The target was the energy transducer TonB from an unclassified Dysgonomonas, possibly a single domain of it.

Target sequence: MRIFKTTLLILLTTLAINLNAQNEIIINKALEIQCEEDSNEESTEEKPYVFVEQMPSFVGAEMAMVEFIHTNLVYPEEALKEGVQGRIVIRFVVTRDGDLTGITVLRGIGHGCDEEAVRIVESMPRWTPGSQNGVAVPVYYTLIVPFRLPAKDTGVAD

Starting binder sequence: SIMEALLPIARRVAKEGEIKSANEYNLIHQFKADALPPDEDDDDEMDELIDLSSRMRALRVDFEKRNQ

Backbone model:
Amino acid sequence: MRIFKTTLLILLTTLAINLNAQNEIIINKALEIQCEEDSNEESTEEKPYVFVEQMPSFVGAEMAMVEFIHTNLVYPEEALKEGVQGRIVIRFVVTRDGDLTGITVLRGIGHGCDEEAVRIVESMPRWTPGSQNGVAVPVYYTLIVPFRLPAKDTGVAD
Amino acid sequence: SIMEALLPIARRVAKEGEIKSANEYNLIHQFKADALPPDEDDDDEMDELIDLSSRMRALRVDFEKRNQ
């Protein structure tokens, strides 16, 4: 039936348009909530933002950051010998100048890996700062640093 | 919260396996696994959020490669 095909195409197109519009409505509401919270926090100067219109980024974006971590990660000997693997969650503040401060390990795996993850963050070049309303602001950033022994991340001969 | 609004989007993008627009790229850049307060004793929920955050980063890298 040709009518069924036409009706189905219209329904699929309408559903796709509605899903995109719903995403925009949800995100706009979330951004409004963040703006209200930011206004309340203005009286507590220097408190970093959690969410902003433009998030801070490593120079060269995600691809460059992943390459930097891969190139600079030195697997600790203790972790190698004991077969320790995992993902470390680090939080820091990207200042309005792009410097990294307040480096904190939120979830570690020990055996020297936590310290190595901190070292990698400390060795990073200056970031592009986040901004809100076109103004550079300090923003929390959460970085996950994977420590894996399979060949992809540890396949380099040592 | 903002993170509760982003979670369905992050899950959908992870299920689709591809970021399809610059708008999606920017939206999921805001997703932070540690900004959702899981139950104190629910390490499985925290592991899921860390995994989702890792997948979002990988998908952002893939998007960057396609749009060089």
């Amino acid at each position: 039936m040709r009518i069924f095909k036409t009706t189905l195409l219209i329904l699929l197109t309408t559903l796709a348009i509605n899903l995109n519009a719903q995403n925009e409505i949800i995100i706009n509401k979330a951004l409004e909530i963040q703006c209200e919270e930011d206004s309340n926090e203005e009286s507590t100067e220097e408190k970093p933002y959690v969410f902003v219109e433009q998030m801070p980024s490593f120079v060269g974006a995600e691809m460059a950051m992943v390459e930097f971590i891969h190139t600079n990660l030195v697997y600790p000997e203790e972790a190698l010998k004991e077969g320790v693997q995992g993902r470390i969650v680090i939080r820091f503040v990207v200042t309005r100048d792009g410097d990294l401060t307040g480096i904190t390990v939120l979830r570690g795996i020990g055996h020297g890996c936590d310290e190595e993850a901190v070292r990698i963050v400390e060795s990073m070049p200056r970031w592009t700062p986040g901004s809100q309303n076109g103004v550079a602001v300090p923003v929390y950033y959460t970085l996950i640093v994977p420590f894996r022994l399979p060949a992809k991340d540890t396949g380099v001969a040592d | 919260s903002i993170m509760e609004a982003l979670l369905p989007i992050a899950r959908r993008v992870a299920k689709e396996g591809e970021i399809k627009s610059a708008n999606e790229y920017n939206l999921i850049h805001q997703f932070k696994a540690d900004a959702l307060p899981p139950d104190e004793d629910d390490d499985d929920e925290m592991d899921e959020l860390i995994d989702l955050s890792s997948r979002m980063r990988a998908l952002r890298v893939d998007f960057e490669k396609r749009n060089q």

All structures and binding outcomes here were predicted by computation, and none was measured.

## Candidate 1: position 27

The swap was leucine 27 to phenylalanine, in the binder's second helix, where the leucine rested against target Ile27. In the model, it appeared to impair binding relative to the starting design, the first incumbent. Phe27 kept that contact, but binder His29 and Asp34 lost hydrogen bonds to target Glu62 and Thr142. The larger ring may have nudged the helix out of place.

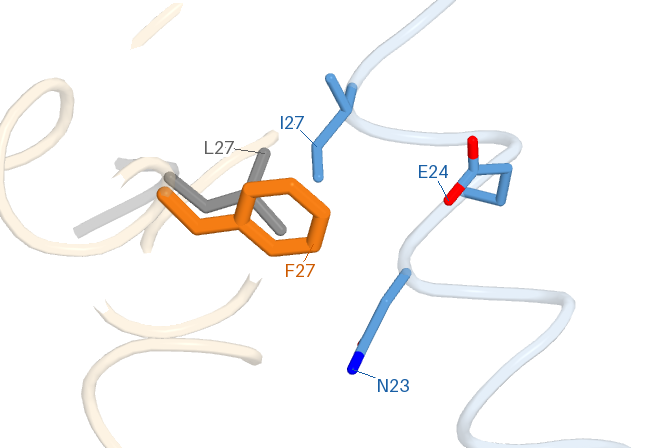
Leucine 27 (gray) to phenylalanine (orange), with target Asn23, Glu24 and Ile27 in blue. Throughout, dashed lines are the polar contacts of just the one model drawn; the text follows the consensus of the predictions, so the two can differ.

## Candidate 2: position 29

Binder His29, also in the second helix, lay against target Met55 and hydrogen-bonded to Glu62. Following the swap of histidine 29 to glutamine, the predicted complex was less stable. Gln29 found no lasting partner. Glutamine can form similar hydrogen bonds, but its flexible chain probably could not replace the ring's packing.

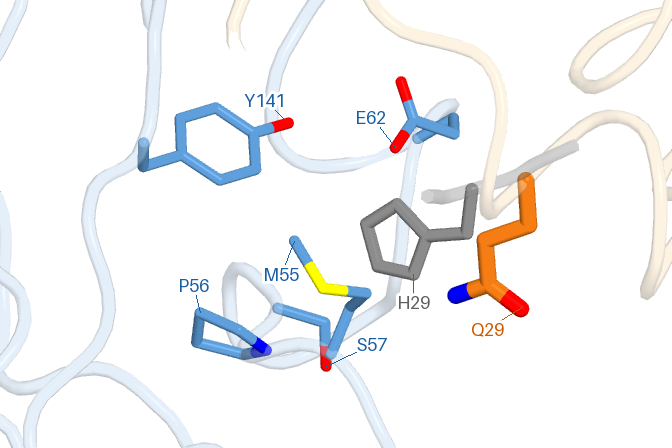
Histidine 29 to glutamine, near target Met55, Glu62 and Tyr141.

## Candidate 3: position 9

In the binder's first helix, Ile9 touched target Ile27. Changing isoleucine 9 to threonine was likely detrimental to binding. Thr9 only grazed target Ile26, and although binder Leu27 and Lys32 gained contacts, His29 and Asp34 lost their hydrogen bonds. A smaller, more polar side chain seemed to cover this nonpolar patch less well.

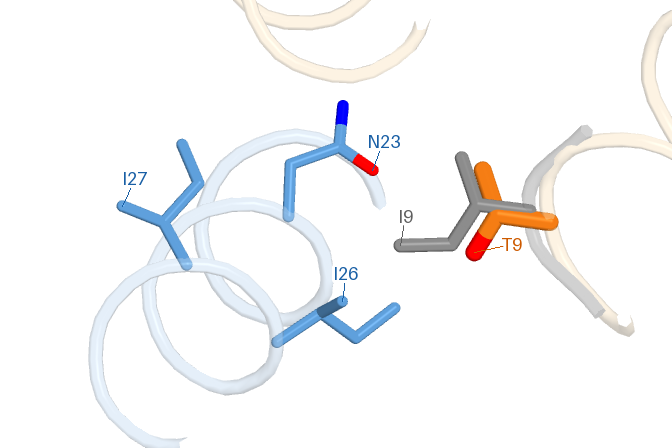
Isoleucine 9 to threonine, near target Asn23, Ile26 and Ile27.

## Candidate 4: position 29

The swap of histidine 29 to isoleucine replaced the binder ring that met target Met55 and Glu62. Modeling suggested poorer binding. Ile29 merely brushed Glu62 and did not take over the packing against Met55. With glutamine also falling short, the flat, polar ring seemed to matter more than polarity or hydrophobicity alone.

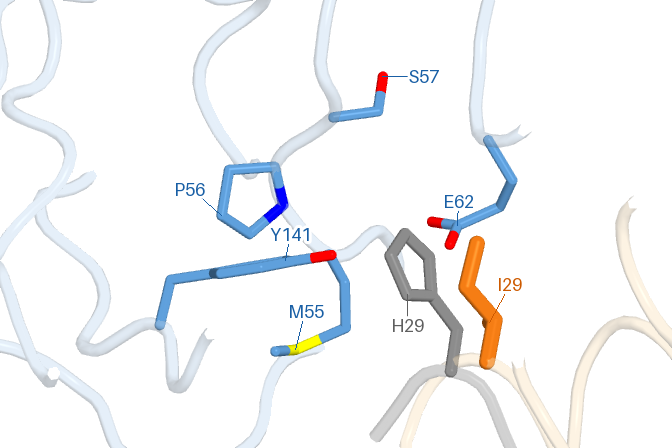
Histidine 29 to isoleucine, near target Met55, Glu62 and Tyr141.

## Candidate 5: positions 29, 54 and 61

This candidate combined histidine 29 to arginine with two swaps in the binder's third helix, serine 54 to tyrosine and valine 61 to isoleucine. On the target, the histidine had engaged Met55 and Glu62, the serine had grazed Arg87 and Ile144, and the valine had leaned on Glu62 and Met63. The modeled set appeared to impair binding severely. No reliable placement of the binder emerged. All three side chains had grown, so crowding was plausible, but none could be singled out.

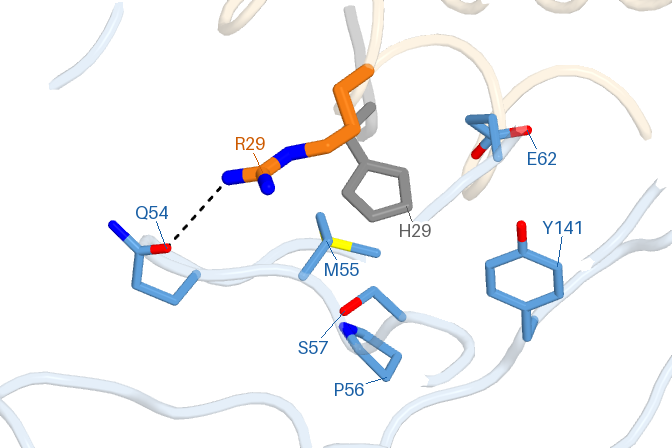
Histidine 29 to arginine, near target Met55, Glu62 and Tyr141.

## Candidate 6: position 3

Binder Met3, in the first helix, lay on target Phe51. After the swap of methionine 3 to leucine, the computed complex was less stable. Leu3 made no consistent contact, and binder Gln30 and His29 lost hydrogen bonds to the target's Val52 backbone and Glu62. In this setting, the shorter, branched side chain may have reached the aromatic ring less easily.

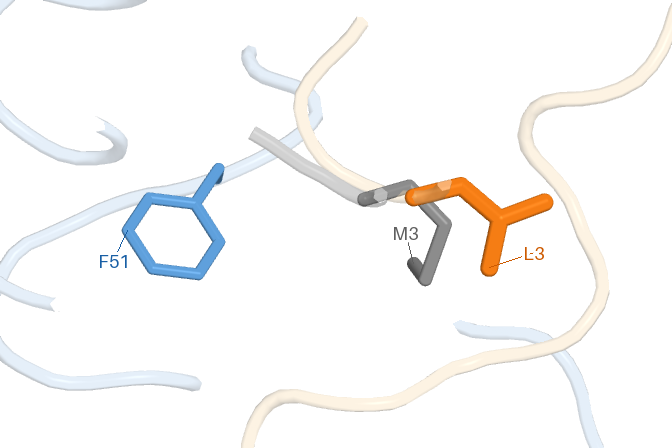
Methionine 3 to leucine, beside target Phe51.

## Candidate 7: positions 9, 60 and 61

The binder swaps were isoleucine 9 to leucine, arginine 60 to phenylalanine and valine 61 to leucine. Ile9 had touched target Ile27, Arg60 had formed a salt bridge with target Glu62, and Val61 had met Glu62 and Met63. Together they were predicted to be highly detrimental to binding. The model could not settle on an arrangement, leaving no contacts from which to assign a cause.

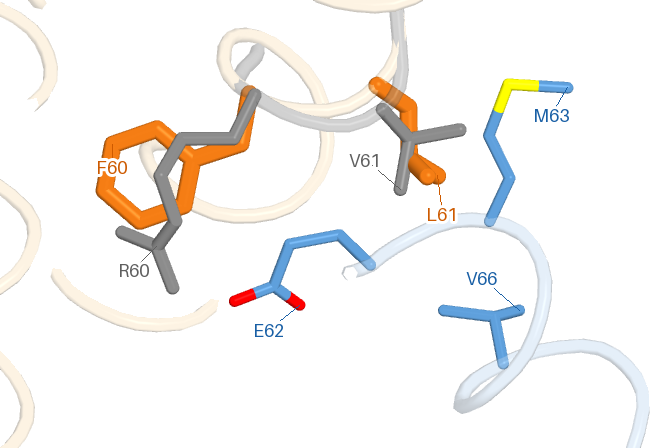
Valine 61 to leucine and arginine 60 to phenylalanine, near target Glu62, Met63 and Val66.

## Candidate 8: position 60

Arginine 60 to methionine altered the third-helix binder residue that packed and paired charges with target Glu62. The calculation suggested better binding, and this candidate became the incumbent.

Met60 kept the packing, while binder Lys32 took over the salt bridge and hydrogen-bonded to target Tyr141. Binder Ala33 also settled against Tyr141, although His29 and Asp34 lost their hydrogen bonds. Removing a competing positive charge probably freed Glu62 for a better-placed partner, showing that an existing salt bridge need not be the most useful one.

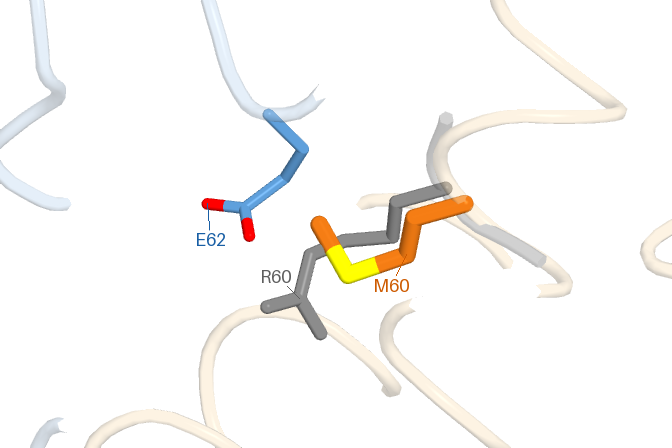
Arginine 60 to methionine, beside target Glu62.

## Candidate 9: positions 5, 8 and 54

The binder received alanine 5 to glutamate, proline 8 to lysine and serine 54 to threonine. In the first helix, Ala5 had skimmed target Ile26 and Pro8 had no regular partner, while Ser54 now hydrogen-bonded to target Arg87. The modeled combination appeared to enhance binding, and all three swaps were carried forward.

Their own contacts stayed the same, with Thr54 retaining the hydroxyl bond to Arg87, but binder Leu6 regained contact with target Phe51. Replacing proline may have steadied the helix, though no swap was tested alone.

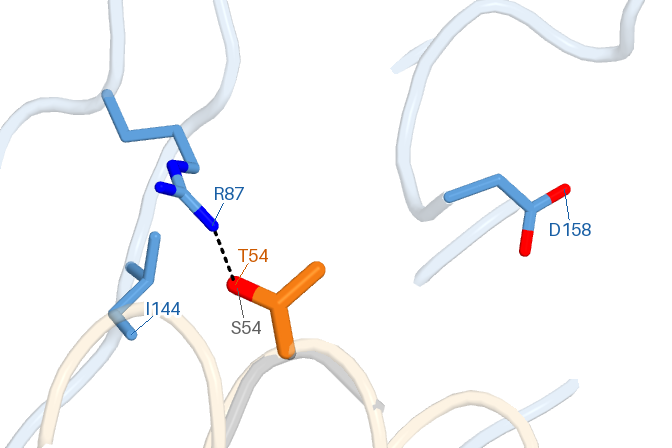
Serine 54 to threonine, near target Arg87 and Ile144.

## Candidate 10: position 36

Leu36, in the loop after the binder's second helix, sat on target strand residues Val89, Thr142 and Ile144. Following leucine 36 to phenylalanine, the predicted complex was about equally stable, and the incumbent stayed. Phe36 covered the same residues. This largely nonpolar surface apparently accepted either large hydrophobic side chain.

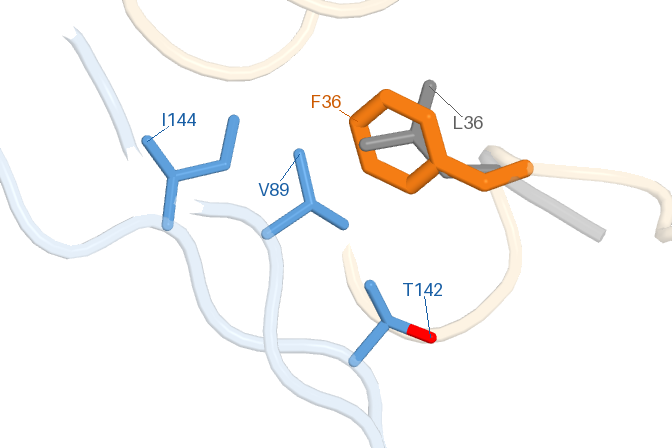
Leucine 36 to phenylalanine, against target Val89, Thr142 and Ile144.

## Candidate 11: position 32

Binder Lys32, in the second helix, linked target Glu62 and Tyr141. Changing lysine 32 to arginine was likely very detrimental to binding. Arg32 preserved the salt bridge to Glu62 but lost the hydrogen bond to Tyr141. Charge alone was evidently insufficient: lysine's compact amino group probably fitted both partners in a way the broad guanidinium group could not.

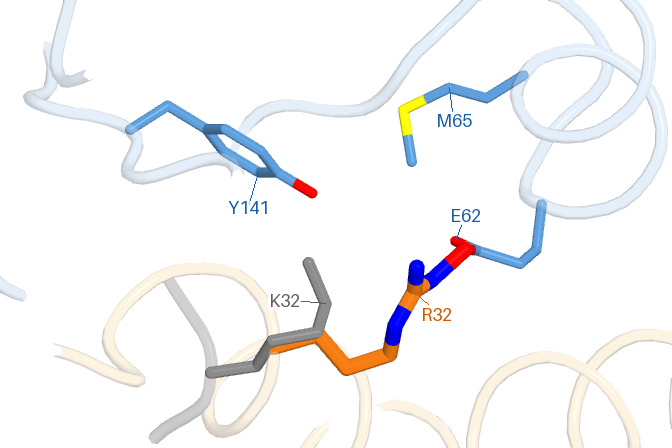
Lysine 32 to arginine, near target Glu62, Met65 and Tyr141.

## Candidate 12: position 36

Leucine 36 to glycine removed the binder side chain lying on target Val89, Thr142 and Ile144. Modeling suggested much poorer binding, with no dependable docked structure. Glycine would leave that patch uncovered and loosen the loop. Since phenylalanine had been tolerated, hydrophobic bulk seemed to be the requirement.

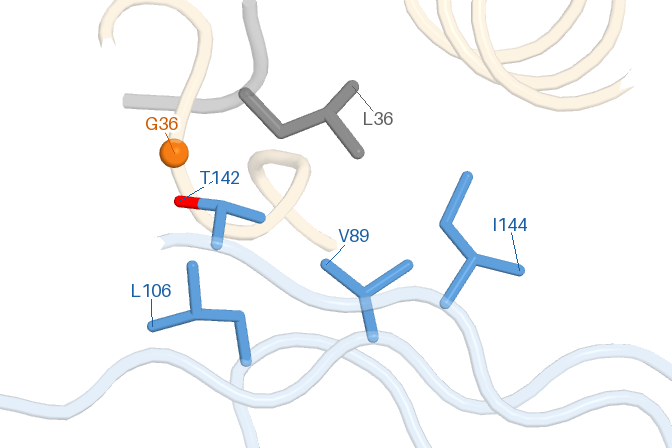
Leucine 36 to glycine, overlaid on the incumbent's pose, near target Val89, Thr142 and Ile144.

## Candidate 13: position 64

Late in the binder's third helix, Glu64 touched target Ala61 and Glu62 and hydrogen-bonded to the backbone of Glu62 and Met63. The modeled swap, glutamate 64 to aspartate, appeared to weaken binding. Asp64 retained only the bond to the Glu62 backbone. With the charge unchanged, shorter reach was the likely cause.

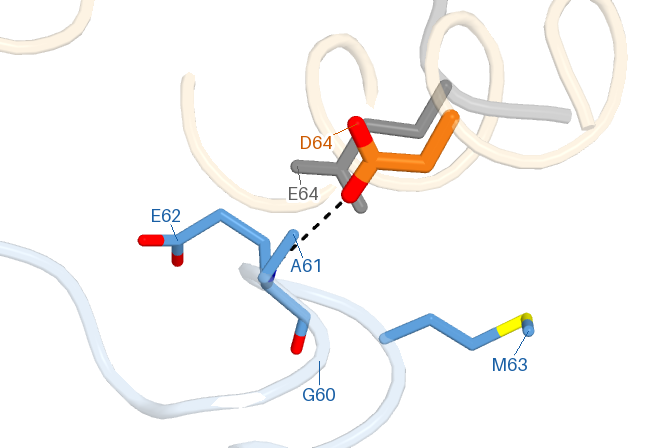
Glutamate 64 to aspartate, near target Ala61, Glu62 and Met63.

## Candidate 14: positions 12, 32 and 38

The binder swaps were arginine 12 to glutamate, lysine 32 to leucine and proline 38 to glutamate. Lys32 had joined target Glu62 and Tyr141, whereas Arg12 had only brushed target Asn23, and Pro38 target Arg91 and Leu106. Following these changes, the predicted complex was far less stable, and its geometry was uncertain. Leucine could form neither of lysine's polar bonds, a plausible cause, but the new glutamates may also have contributed.

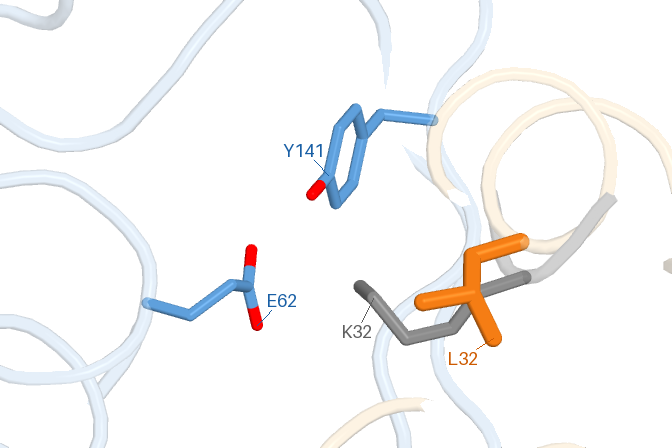
Lysine 32 to leucine, overlaid on the incumbent's pose, near target Glu62 and Tyr141.

## Candidate 15: positions 3, 34 and 57

This candidate made one swap in each binder helix: methionine 3 to leucine, aspartate 34 to serine and arginine 57 to valine. On the target, Met3 had touched Phe51, Asp34 had met Val50, and Arg57 had lain on Val66 while hydrogen-bonding to the Ile144 backbone. The set was likely beneficial for binding and became the incumbent.

Leu3 and Ser34 both contacted target Phe51, while Val57 only skimmed Glu62 and Val66. Binder Asn26 and His29 gained hydrogen bonds to the backbone of target Glu53 and Pro56, respectively. Smaller side chains may have let the second helix sit closer to this target loop, though the credit could not be divided. Leu3 had fared worse on its own in the starting design, so either its effect depended on context or the other swaps outweighed it.

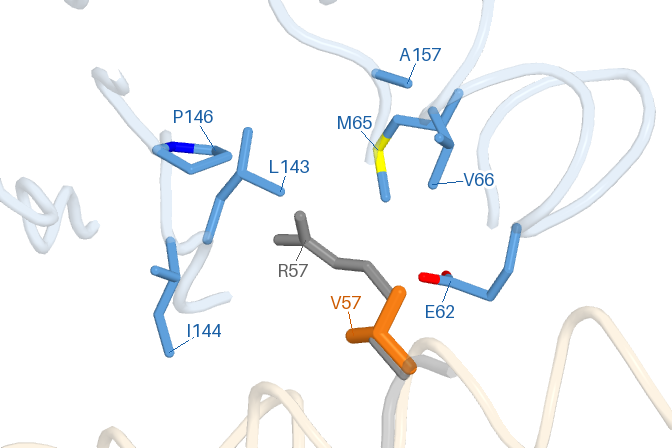
Arginine 57 to valine, near target Glu62, Val66 and Ile144.

## Candidate 16: position 33

Binder Ala33, in the second helix, nestled against target Tyr141 and hydrogen-bonded through its backbone to Thr142. The calculation for alanine 33 to leucine suggested much poorer binding. Leu33 touched target Met55, Pro56, Val139 and Tyr141, but the bonds to Thr142 vanished, as did the backbone bonds that binder Asn26 and His29 made to the target. The extra bulk probably wedged the helix away, trading close hydrogen bonding for side-chain contact.

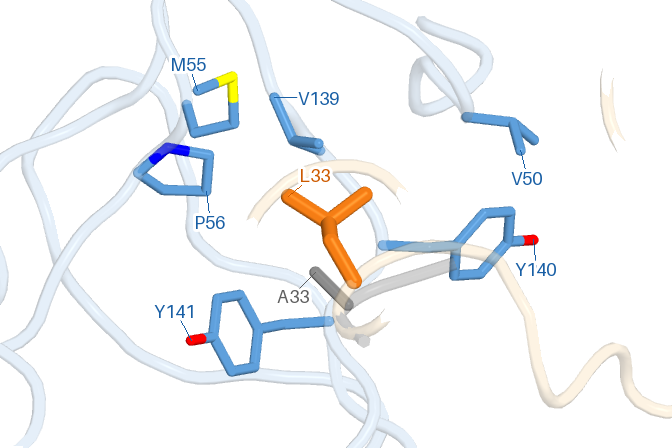
Alanine 33 to leucine, with the incumbent overlaid on the new pose, near target Met55, Pro56, Val139 and Tyr141.

## Candidate 17: positions 36, 64 and 68

The binder received leucine 36 to valine, glutamate 64 to arginine and glutamine 68 to arginine. Leu36 had covered target Val89, Thr142 and Ile144, with a backbone bond to Thr142. Glu64 had held the backbone of target Glu62 and Met63, and the terminal Gln68 had grazed Met63. The modeled trio appeared to impair binding greatly.

Val36 touched only target Leu106, Arg64 only Ala61, and Arg68 nothing consistently. Reduced bulk at 36 and the missing carboxylate at 64 both agreed with earlier single swaps, but their shares were unknown.

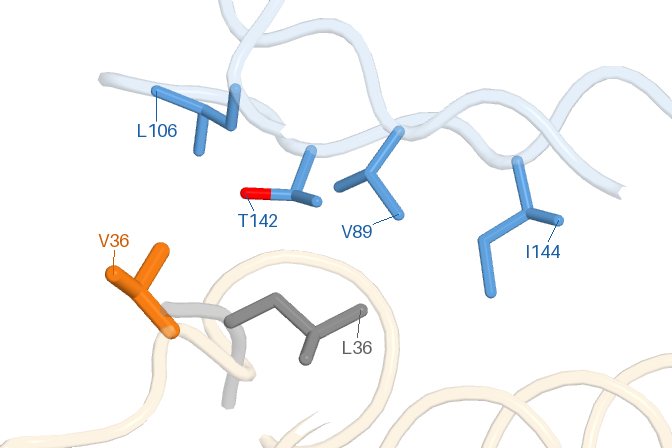
Leucine 36 to valine, near target Val89, Leu106, Thr142 and Ile144.

## Candidate 18: positions 30, 33 and 64

The binder swaps were glutamine 30 to glutamate, alanine 33 to serine and glutamate 64 to alanine. Gln30 had lain on target Met55 and bonded to the Val52 backbone, Ala33 had met Tyr141 and Thr142, and Glu64 had bonded to Glu62 and Met63. Afterward, the computed complex was much less stable, with no trustworthy binding position. Any of the three could have mattered: glutamate lacks glutamine's hydrogen-bond donor, serine adds polarity at a tight spot, and alanine has no carboxylate.

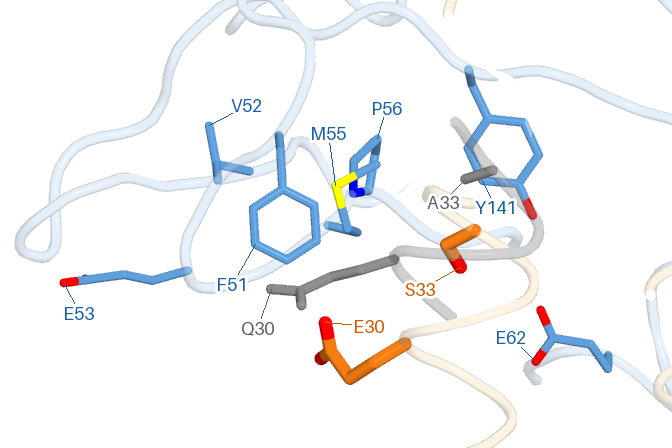
Alanine 33 to serine and glutamine 30 to glutamate, near target Val52, Met55 and Tyr141.

## Candidate 19: positions 32, 46 and 64

This candidate combined lysine 32 to phenylalanine, methionine 46 to tryptophan and glutamate 64 to lysine. Binder Lys32 had bridged target Glu62 and Tyr141, Met46 in the third helix had rested on target Arg107, and Glu64 had bonded to the Glu62 and Met63 backbone. The set was predicted to be strongly detrimental to binding.

Phe32 packed against target Met65, Tyr141 and Leu143, and Trp46 added contact with Val89, but Lys64 hardly reached Ala61 and Glu62. The added aromatic packing apparently failed to offset the lost polar bonds, although the swaps could not be judged separately.

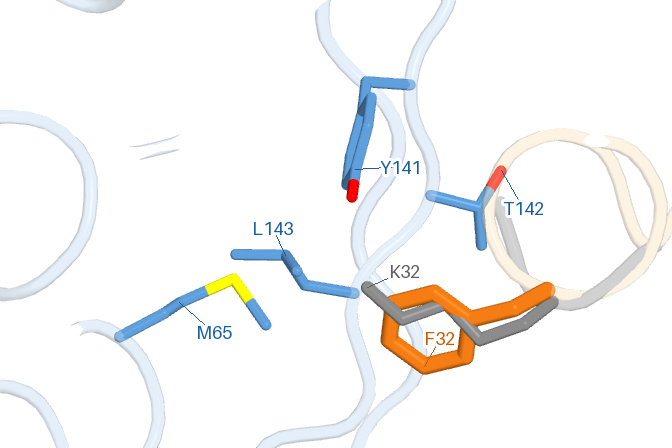
Lysine 32 to phenylalanine, with the incumbent overlaid on the new pose, near target Met65, Tyr141 and Leu143.

## The final design

Candidate 15 was the best overall, with a confidently modeled interface and far better predicted binding than the start. It carried Leu3, Glu5, Lys8, Ser34, Thr54, Val57 and Met60.

Final binder sequence: SILEELLKIARRVAKEGEIKSANEYNLIHQFKASALPPDEDDDDEMDELIDLSTRMVALMVDFEKRNQ

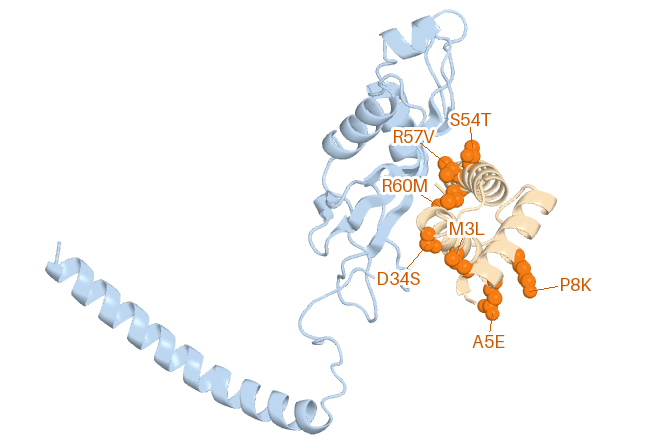
The final complex, with the target in pale blue, the binder in pale orange and side chains that differ from the start as orange spheres.

## What the target wanted

The predictions favored a second helix held close to the target. At binder position 32, that meant lysine bridging target Glu62 and Tyr141, apparently helped by neutral methionine at 60. Position 33 suited a small alanine whose backbone could reach target Thr142, and position 29 suited histidine, packed against target Met55. Position 36 needed a large hydrophobic side chain, leucine or phenylalanine, over target Val89, Thr142 and Ile144. Position 64 called for glutamate, long enough to bond to the backbone of both target Glu62 and Met63.

Binder Ile2, Leu3 and Leu6 covered target Phe51. Binder Asp47 and Asp51 paired with target Arg107 and Arg87, with Ile50 packed between, although these three were never varied.

The models argued against added bulk at binder positions 27 and 33, a smaller polar residue at 9, replacement of His29, and loss of bulk at 36. Even conservative swaps, arginine at 32 or aspartate at 64, were best avoided, because the predicted interface depended on shape and reach as well as charge.